Target, a TLDc domain-containing protein from Clupeocephala (possibly just one domain of it): HFETRGPLLAIIKSIFGAFSTHPFRVSEHCYGTGETFLYSFCPEIKVFRWTGENSYFVKGNIDSLQMGGGGGQLGLWLDAELYRGTTTKCATFNNQPLSSQQDFNIHSLEVWTFE

Starting minibinder, 65 residues: QISAKRLKKLEEALKKYPKPNPKEFAKAIAKLHGYEGKPKKITSSLKEALRSKSESKAWFLFIKN

A model of the two together, with the target as the first chain:
């Protein structure tokens, strides 16, 4: 008998994201505040708050967004052109990978604000 | 820095939803920070978000892979 470990089990959607106190913008330097956090539903909500170890909260580039850093690791990296990204543990948030797949495709992304 | 107590309240508020959605997440964030503003989806394009001229001070990403 085979245990079911095939691609159909890997179709389980991960829901995750980030909160920023600042607009996502292209910038030369990192920005944001310690109220920035990453989150995931796996399936329960987990929120990864600032550790205090560095201030690499948000960096917007022309074709990508990154949140959380240190030691060459990015908490969340999103390719704005190719609808994919990566997620790893990083010093800024001491997060777990936010998705079951560290390298993921973006099936949907929504950006929200409060007005 | 968000306190651990306030963070736990956010997590508890969100555990109720068997299928997470951005509006309920926005409500939880609003309670956490005391925002009075109405949550509004700006775009489904990260590229457009990065070029936005909005001056709103609270932004979040809601992603499904």
């Amino acid at each position: 008998h085979f245990e079911t470990r095939g691609p159909l089990l890997a179709i389980i959607k991960s829901i995750f994201g980030a909160f920023s106190t600042h607009p996502f913008r292209v910038s030369e330097h990192c920005y944001g505040t310690g109220e920035t956090f990453l989150y995931s539903f796996c399936p329960e909500i987990k929120v990864f708050r600032w550790t205090g170890e560095n201030s690499y909260f948000v960096k917007g580039n022309i074709d990508s967004l990154q949140m959380g850093g240190g030691g060459g690791q990015l908490g969340l990296w999103l390719d704005a052109e190719l609808y994919r990204g990566t997620t790893t543990k990083c010093a800024t948030f001491n997060n777990q990978p936010l998705s079951s797949q560290q390298d993921f495709n973006i099936h949907s992304l929504e950006v929200w604000t409060f007005e | 820095q968000i306190s651990a107590k306030r963070l736990k309240k956010l997590e508890e508020a969100l555990k109720k939803y068997p299928k997470p959605n951005p509006k309920e997440f926005a409500k939880a964030i609003a309670k956490l920070h005391g925002y009075e503003g109405k949550p509004k989806k700006i775009t489904s394009s990260l590229k457009e978000a990065l070029r936005s001229k909005s001056e709103s001070k609270a932004w979040f990403l809601f992603i499904k892979n």

The site is built largely from the target's strands. The binder's single strand, residues 59 to 64, pairs with target residues 16 to 20 on one side and 107 to 112 on the other. Binder helix 1 lies along the target's Phe37, Ile45 and Val47, helix 2 covers Phe19, Trp112 and Phe114, and helix 3 reaches Phe24, Leu65 and Leu78. All structures and binding effects here are predictions, not experimental findings. Each candidate is compared with the parent sequence, the best design up to that point.

## Candidate 1

The predicted verdict on F25T with A26M is inconsequential, so the parent sequence stays. In helix 2, threonine gives up the ring's packing on the target's Phe37 and Tyr39, while methionine extends from target Phe114 to Trp112 and Thr113. The gain may offset the loss.

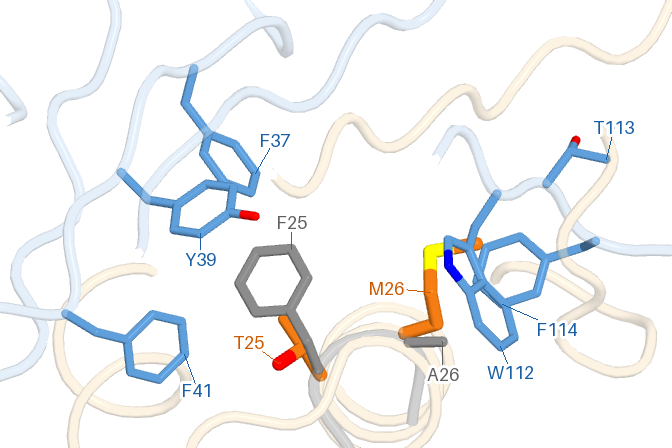
F25T and A26M near target Phe37, Tyr39, Trp112 and Phe114, with old side chains gray, new ones orange and target residues blue. The close-ups each come from a single predicted structure, whose polar contacts are dashed; the text goes by what most predictions agree on, which may be fewer bonds.

## Candidate 2

The predicted effect of L10S, K38M and K64R is weaker binding. Serine in helix 1 loses leucine's contact with the target's Phe37, and loop residue 38 loses its backbone hydrogen bond to target Glu115. On the strand, Arg64 adds a salt bridge to target Glu110, apparently too little to compensate.

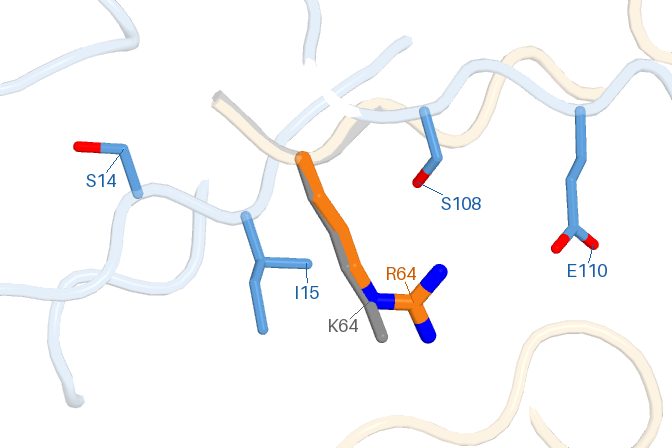
K64R beside target Ile15, Ser108 and Glu110.

## Candidate 3

After I29D and S45G, the binder is predicted to hold the target far more loosely than the parent sequence does. Binder Ile29 sits against three target rings, Phe19, Phe37 and Phe114, whereas aspartate finds no lasting partner. A carboxylate suits that greasy patch poorly and is the likelier culprit, since loop position 45 only grazes the target either way.

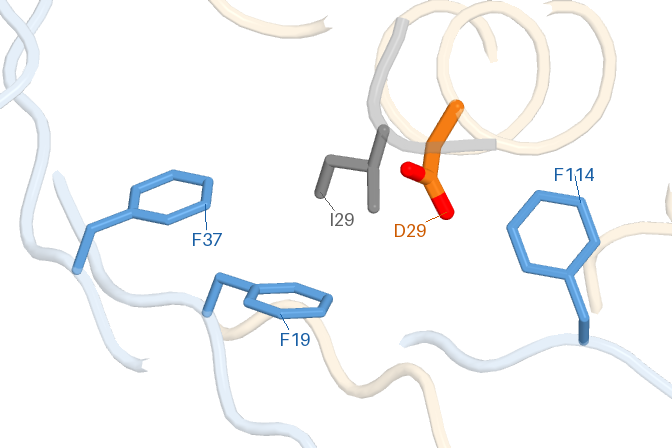
I29D among target Phe19, Phe37 and Phe114.

## Candidate 4

The E11F, S44H and F60Y variant is computed to be detrimental. Phenylalanine at 11 still packs on the target's Ile45 and Val47 but cannot make glutamate's hydrogen bond to the Val47 backbone, a plausible cost. Binder position 44 stays peripheral, and Tyr60 on the strand trades target Phe19 for Tyr39.

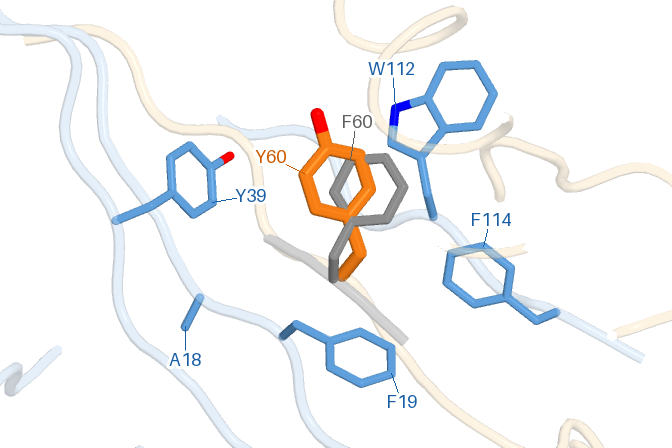
F60Y with target Phe19, Tyr39, Trp112 and Phe114.

## Candidate 5

With A4R and P39T, binding is expected to get weaker. Arginine in helix 1 brings a positive charge close to the target's Arg49, which alanine hardly reached. Threonine in the loop keeps proline's contact with target Phe114 but loses Trp112. Repulsion and thinner packing could both contribute.

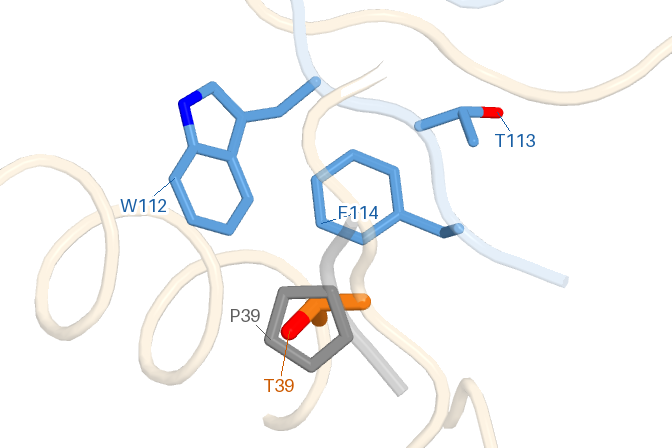
P39T beside target Trp112, Thr113 and Phe114.

## Candidate 6

After A26D and K40H, the modelled hold is far looser than that of the parent sequence. Binder residue 26 moves off the target's Phe114 and sets a charge against Trp112; methionine was tolerated here, so polarity looks more suspect than size. His40 keeps the backbone bond to target Thr113 but loses lysine's salt bridge with Glu115.

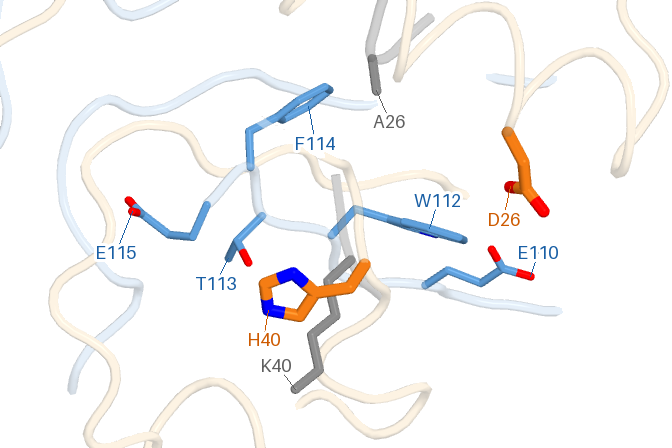
A26D and K40H near target Trp112, Phe114 and Glu115.

## Candidate 7

The predicted verdict on A4S, L46H and L61M is strongly detrimental. Binder Leu46, in helix 3, packs on the target's Leu65, Leu78, Ala80 and Leu109, and the more polar histidine loses Leu78 and Leu109. Met61 reaches from the strand to those same leucines, so the two edits may disturb one hydrophobic pocket. Ser4 remains marginal.

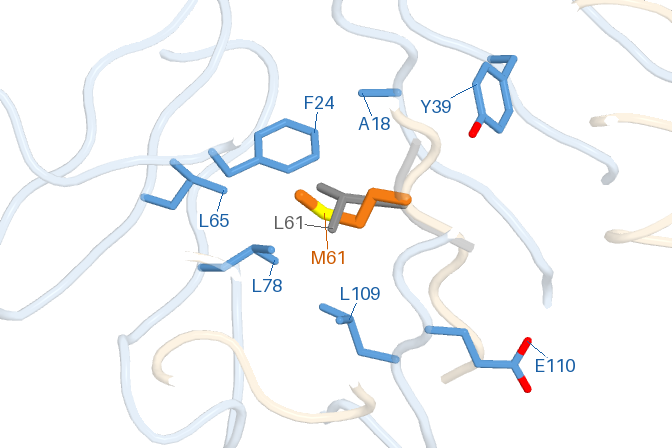
L61M with target Phe24, Leu65, Leu78 and Leu109.

## Candidate 8

The expected effect of E11L, I29K and L46I is a weaker interaction. Binder Leu11 loses the hydrogen bond to the target's Val47 and most of its packing. Lys29 retains only target Phe19 of the three rings, again suggesting that charge fits badly there. Ile46 keeps all of leucine's partners, making it the least obvious cause.

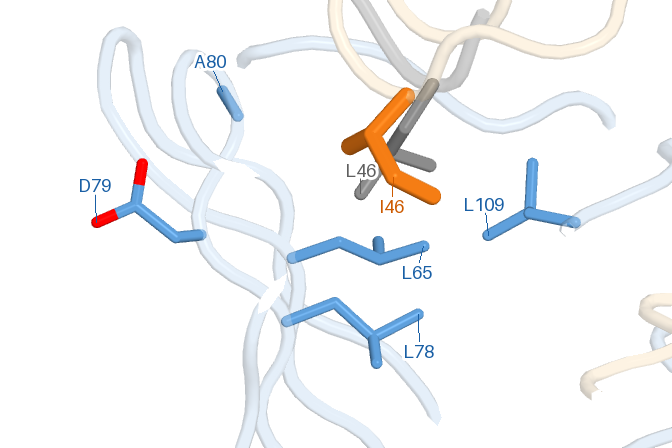
L46I among target Leu65, Leu78, Ala80 and Leu109.

## Candidate 9

After W59P and L61P, the binder is expected to grip far more loosely than the parent sequence. Both strand positions lose steady contact, including their backbone pairing with the target's Ser20 and Ala18, and the binder shifts on the target. Proline has no amide hydrogen to donate and fits strands poorly, which probably explains the disruption.

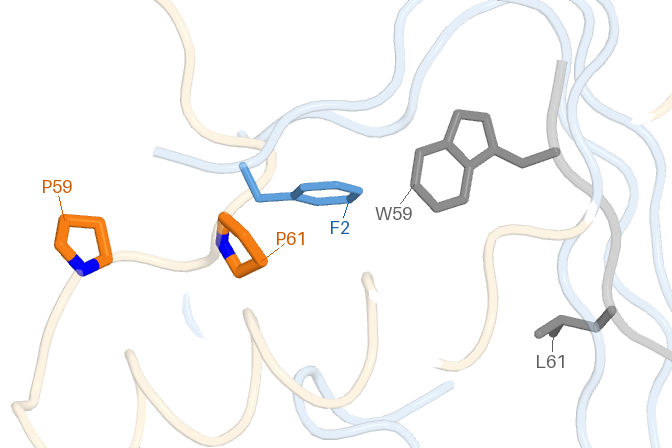
W59P and L61P near target Phe2, with the old binder laid onto the new pose.

## Candidate 10

The F25A, K41L and I63V variant comes out as detrimental in the prediction. Binder Ala25 no longer reaches the target's Phe37 and Tyr39, and this time there is no Met26 to make up the packing. Leu41 keeps lysine's partners, while Val63 on the strand exchanges target Leu78 for Ile106. The lost ring is a reasonable suspect, though not isolated.

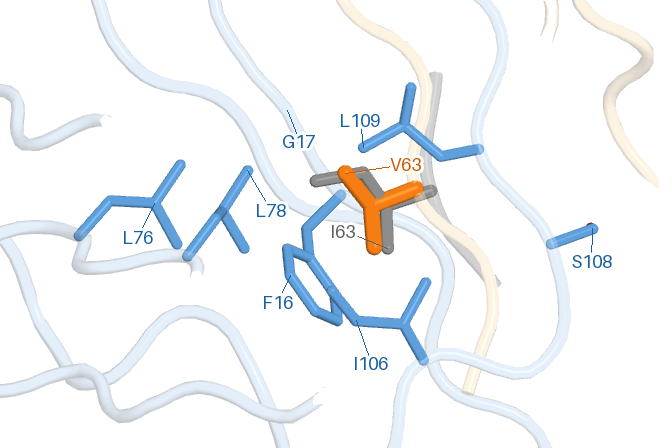
I63V with target Phe16, Leu78, Ile106 and Leu109.

## Candidate 11

With A4G and A49G, binding is predicted to weaken. Binder position 4 stays marginal, but position 49 loses its methyl group's contact with the target's Val111. Both lie in helices, which glycine tends to destabilize. The binder's first two residues also lose contacts with target Phe37, Arg49 and Trp50, as they do in several other candidates predicted to fare worse.

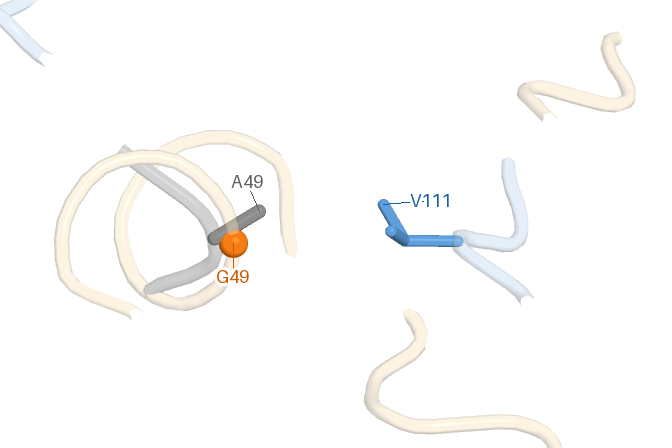
A49G beside target Val111.

## Candidate 12

After I42S, A58G and F60Y, the binder is predicted to hold on more tightly, and this becomes the parent sequence. Ser42 keeps its backbone bond to the target's Val111 while shedding Trp112 and Thr113. Gly58 gives up alanine's packing but pairs its backbone with target Phe114. Tyr60 adds target Tyr39 and this time retains Phe19.

Glycine's flexibility may ease the entry into the strand. F60Y also appears in candidate 4, which is predicted to be weaker, and no single edit can take the credit.

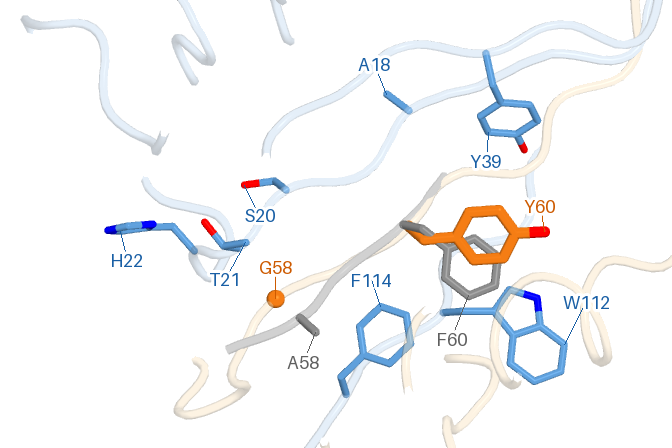
A58G and F60Y with target Ser20, Tyr39, Trp112 and Phe114.

## Candidate 13

The predicted verdict on K15R with W59H is beneficial, and both edits join the parent sequence. In helix 1, arginine preserves lysine's salt bridge to the target's Glu44 and its packing on Ile45. His59 keeps the strand pairing with target Ser20, leaves Leu65 and Met67, picks up Val111, and hydrogen-bonds to the backbone of Phe24 instead of His22. Binder Leu50 also gains a backbone bond to target Val26, so the smaller ring may let helix 3 settle differently.

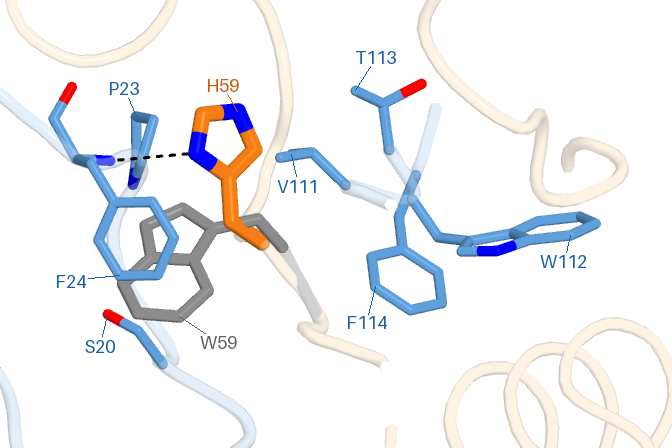
W59H with target Ser20, Pro23, Phe24 and Val111.

## Candidate 14

The computed effect of H33L, S42I and S54T is much weaker binding. Leucine in helix 2 still packs on the target's Phe19 and Glu35 but cannot make histidine's hydrogen bond to Glu35. Thr54 loses target Pro23. Restoring Ile42 regains target Thr113, yet that extra packing does not rescue the combination. The lost hydrogen bond is one plausible cause.

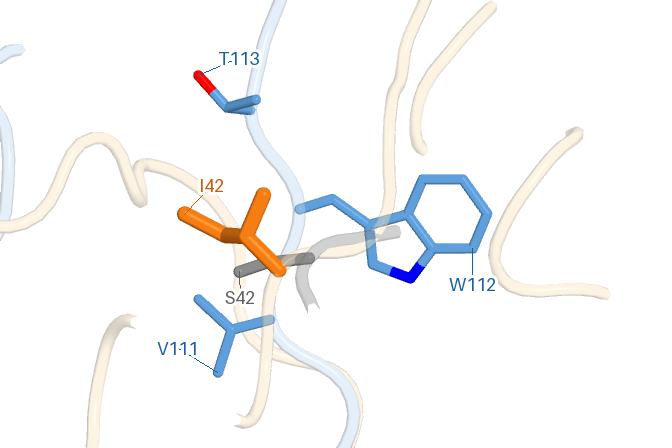
S42I beside target Val111, Trp112 and Thr113.

## Candidate 15

After S44D and F62L, the computed grip is looser than that of the parent sequence. Binder Leu62 maintains the backbone pairing with the target's Glu110 but no longer covers Ile15. Asp44 only brushes the target, though it brings a negative charge near Glu110. Either could matter.

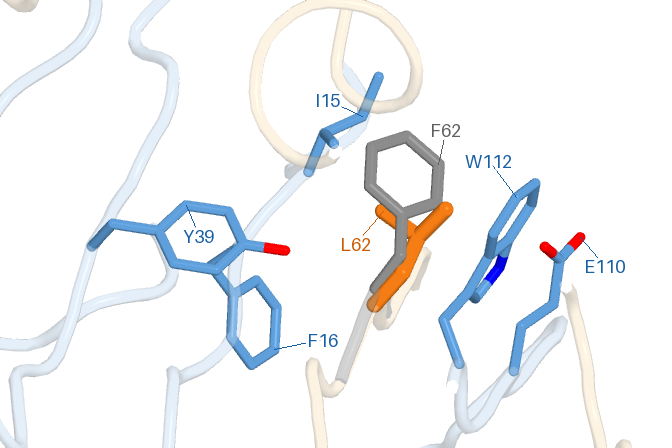
F62L with target Ile15, Glu110 and Trp112.

## Candidate 16

The E36P and E48D variant is predicted to be inconsequential and is not kept. Pro36, in a loop, rests on the target's Glu115, while binder position 48 has no lasting target contact with either acid. Both appear peripheral.

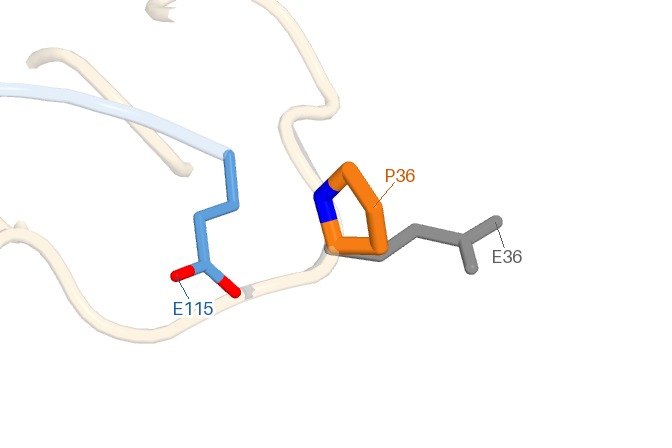
E36P beside target Glu115.

## Candidate 17

With A4E and L61I, binding is expected to be neither stronger nor weaker, and the parent sequence stands. Binder Glu4 forms a salt bridge with the target's Arg49, without any evident net gain. Ile61 keeps leucine's backbone bonds and its packing on target Phe24 and Val111, as one might expect of a branched, strand-friendly side chain.

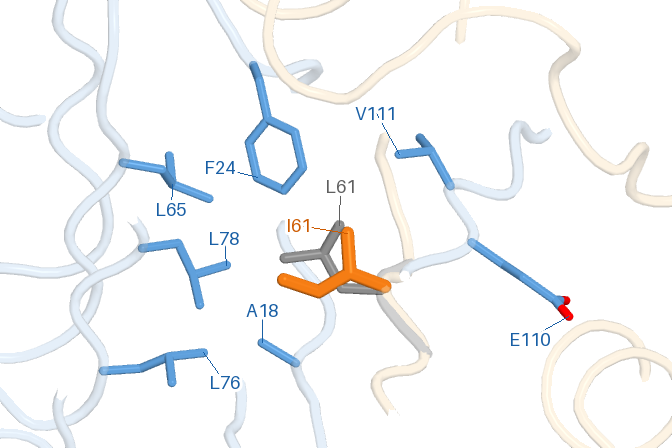
L61I with target Ala18, Phe24 and Val111.

## What this target wants

The best design is candidate 13, carrying K15R, I42S, A58G, W59H and F60Y. It is predicted to bind better than the start, with a confidently modelled interface.

Final sequence: QISAKRLKKLEEALRKYPKPNPKEFAKAIAKLHGYEGKPKKSTSSLKEALRSKSESKGHYLFIKN

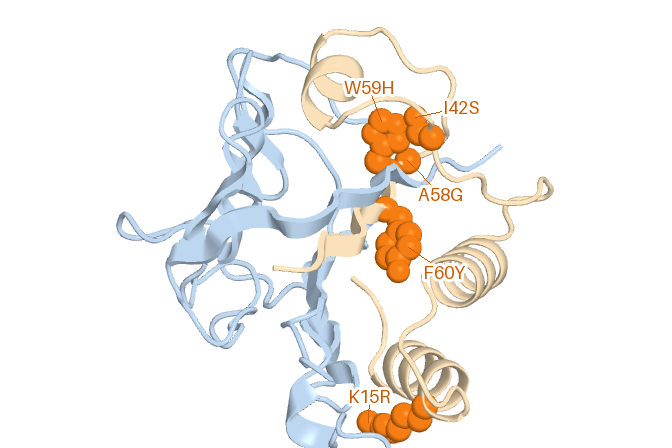
The whole final complex, target pale blue and binder pale orange, with side chains that differ from the start as orange spheres.

The predictions favor an unbroken binder strand at 59 to 64, paired with the target on both edges. Along it they favor histidine at 59, an aromatic ring at 60, leucine or isoleucine at 61, phenylalanine at 62 and isoleucine at 63, with serine at 42 and glycine at 58 nearby. Because edits came in groups, each individual preference is an inference.

The target's aromatic face appears to want hydrophobic cover from binder helix 2: isoleucine at 29, an uncharged residue at 26, and phenylalanine at 25 unless a neighbor compensates. Its leucine-rich pocket is best served by binder Leu46. The favored polar contacts run from binder Glu11 to the target's Val47 backbone, from His33 to target Glu35, and from Arg15 to target Glu44.

The predictions argue against proline in the strand, charge at 26 or 29, glycine in the helices and a positive residue facing target Arg49. New salt bridges at the rim bring no predicted gain in the combinations tried.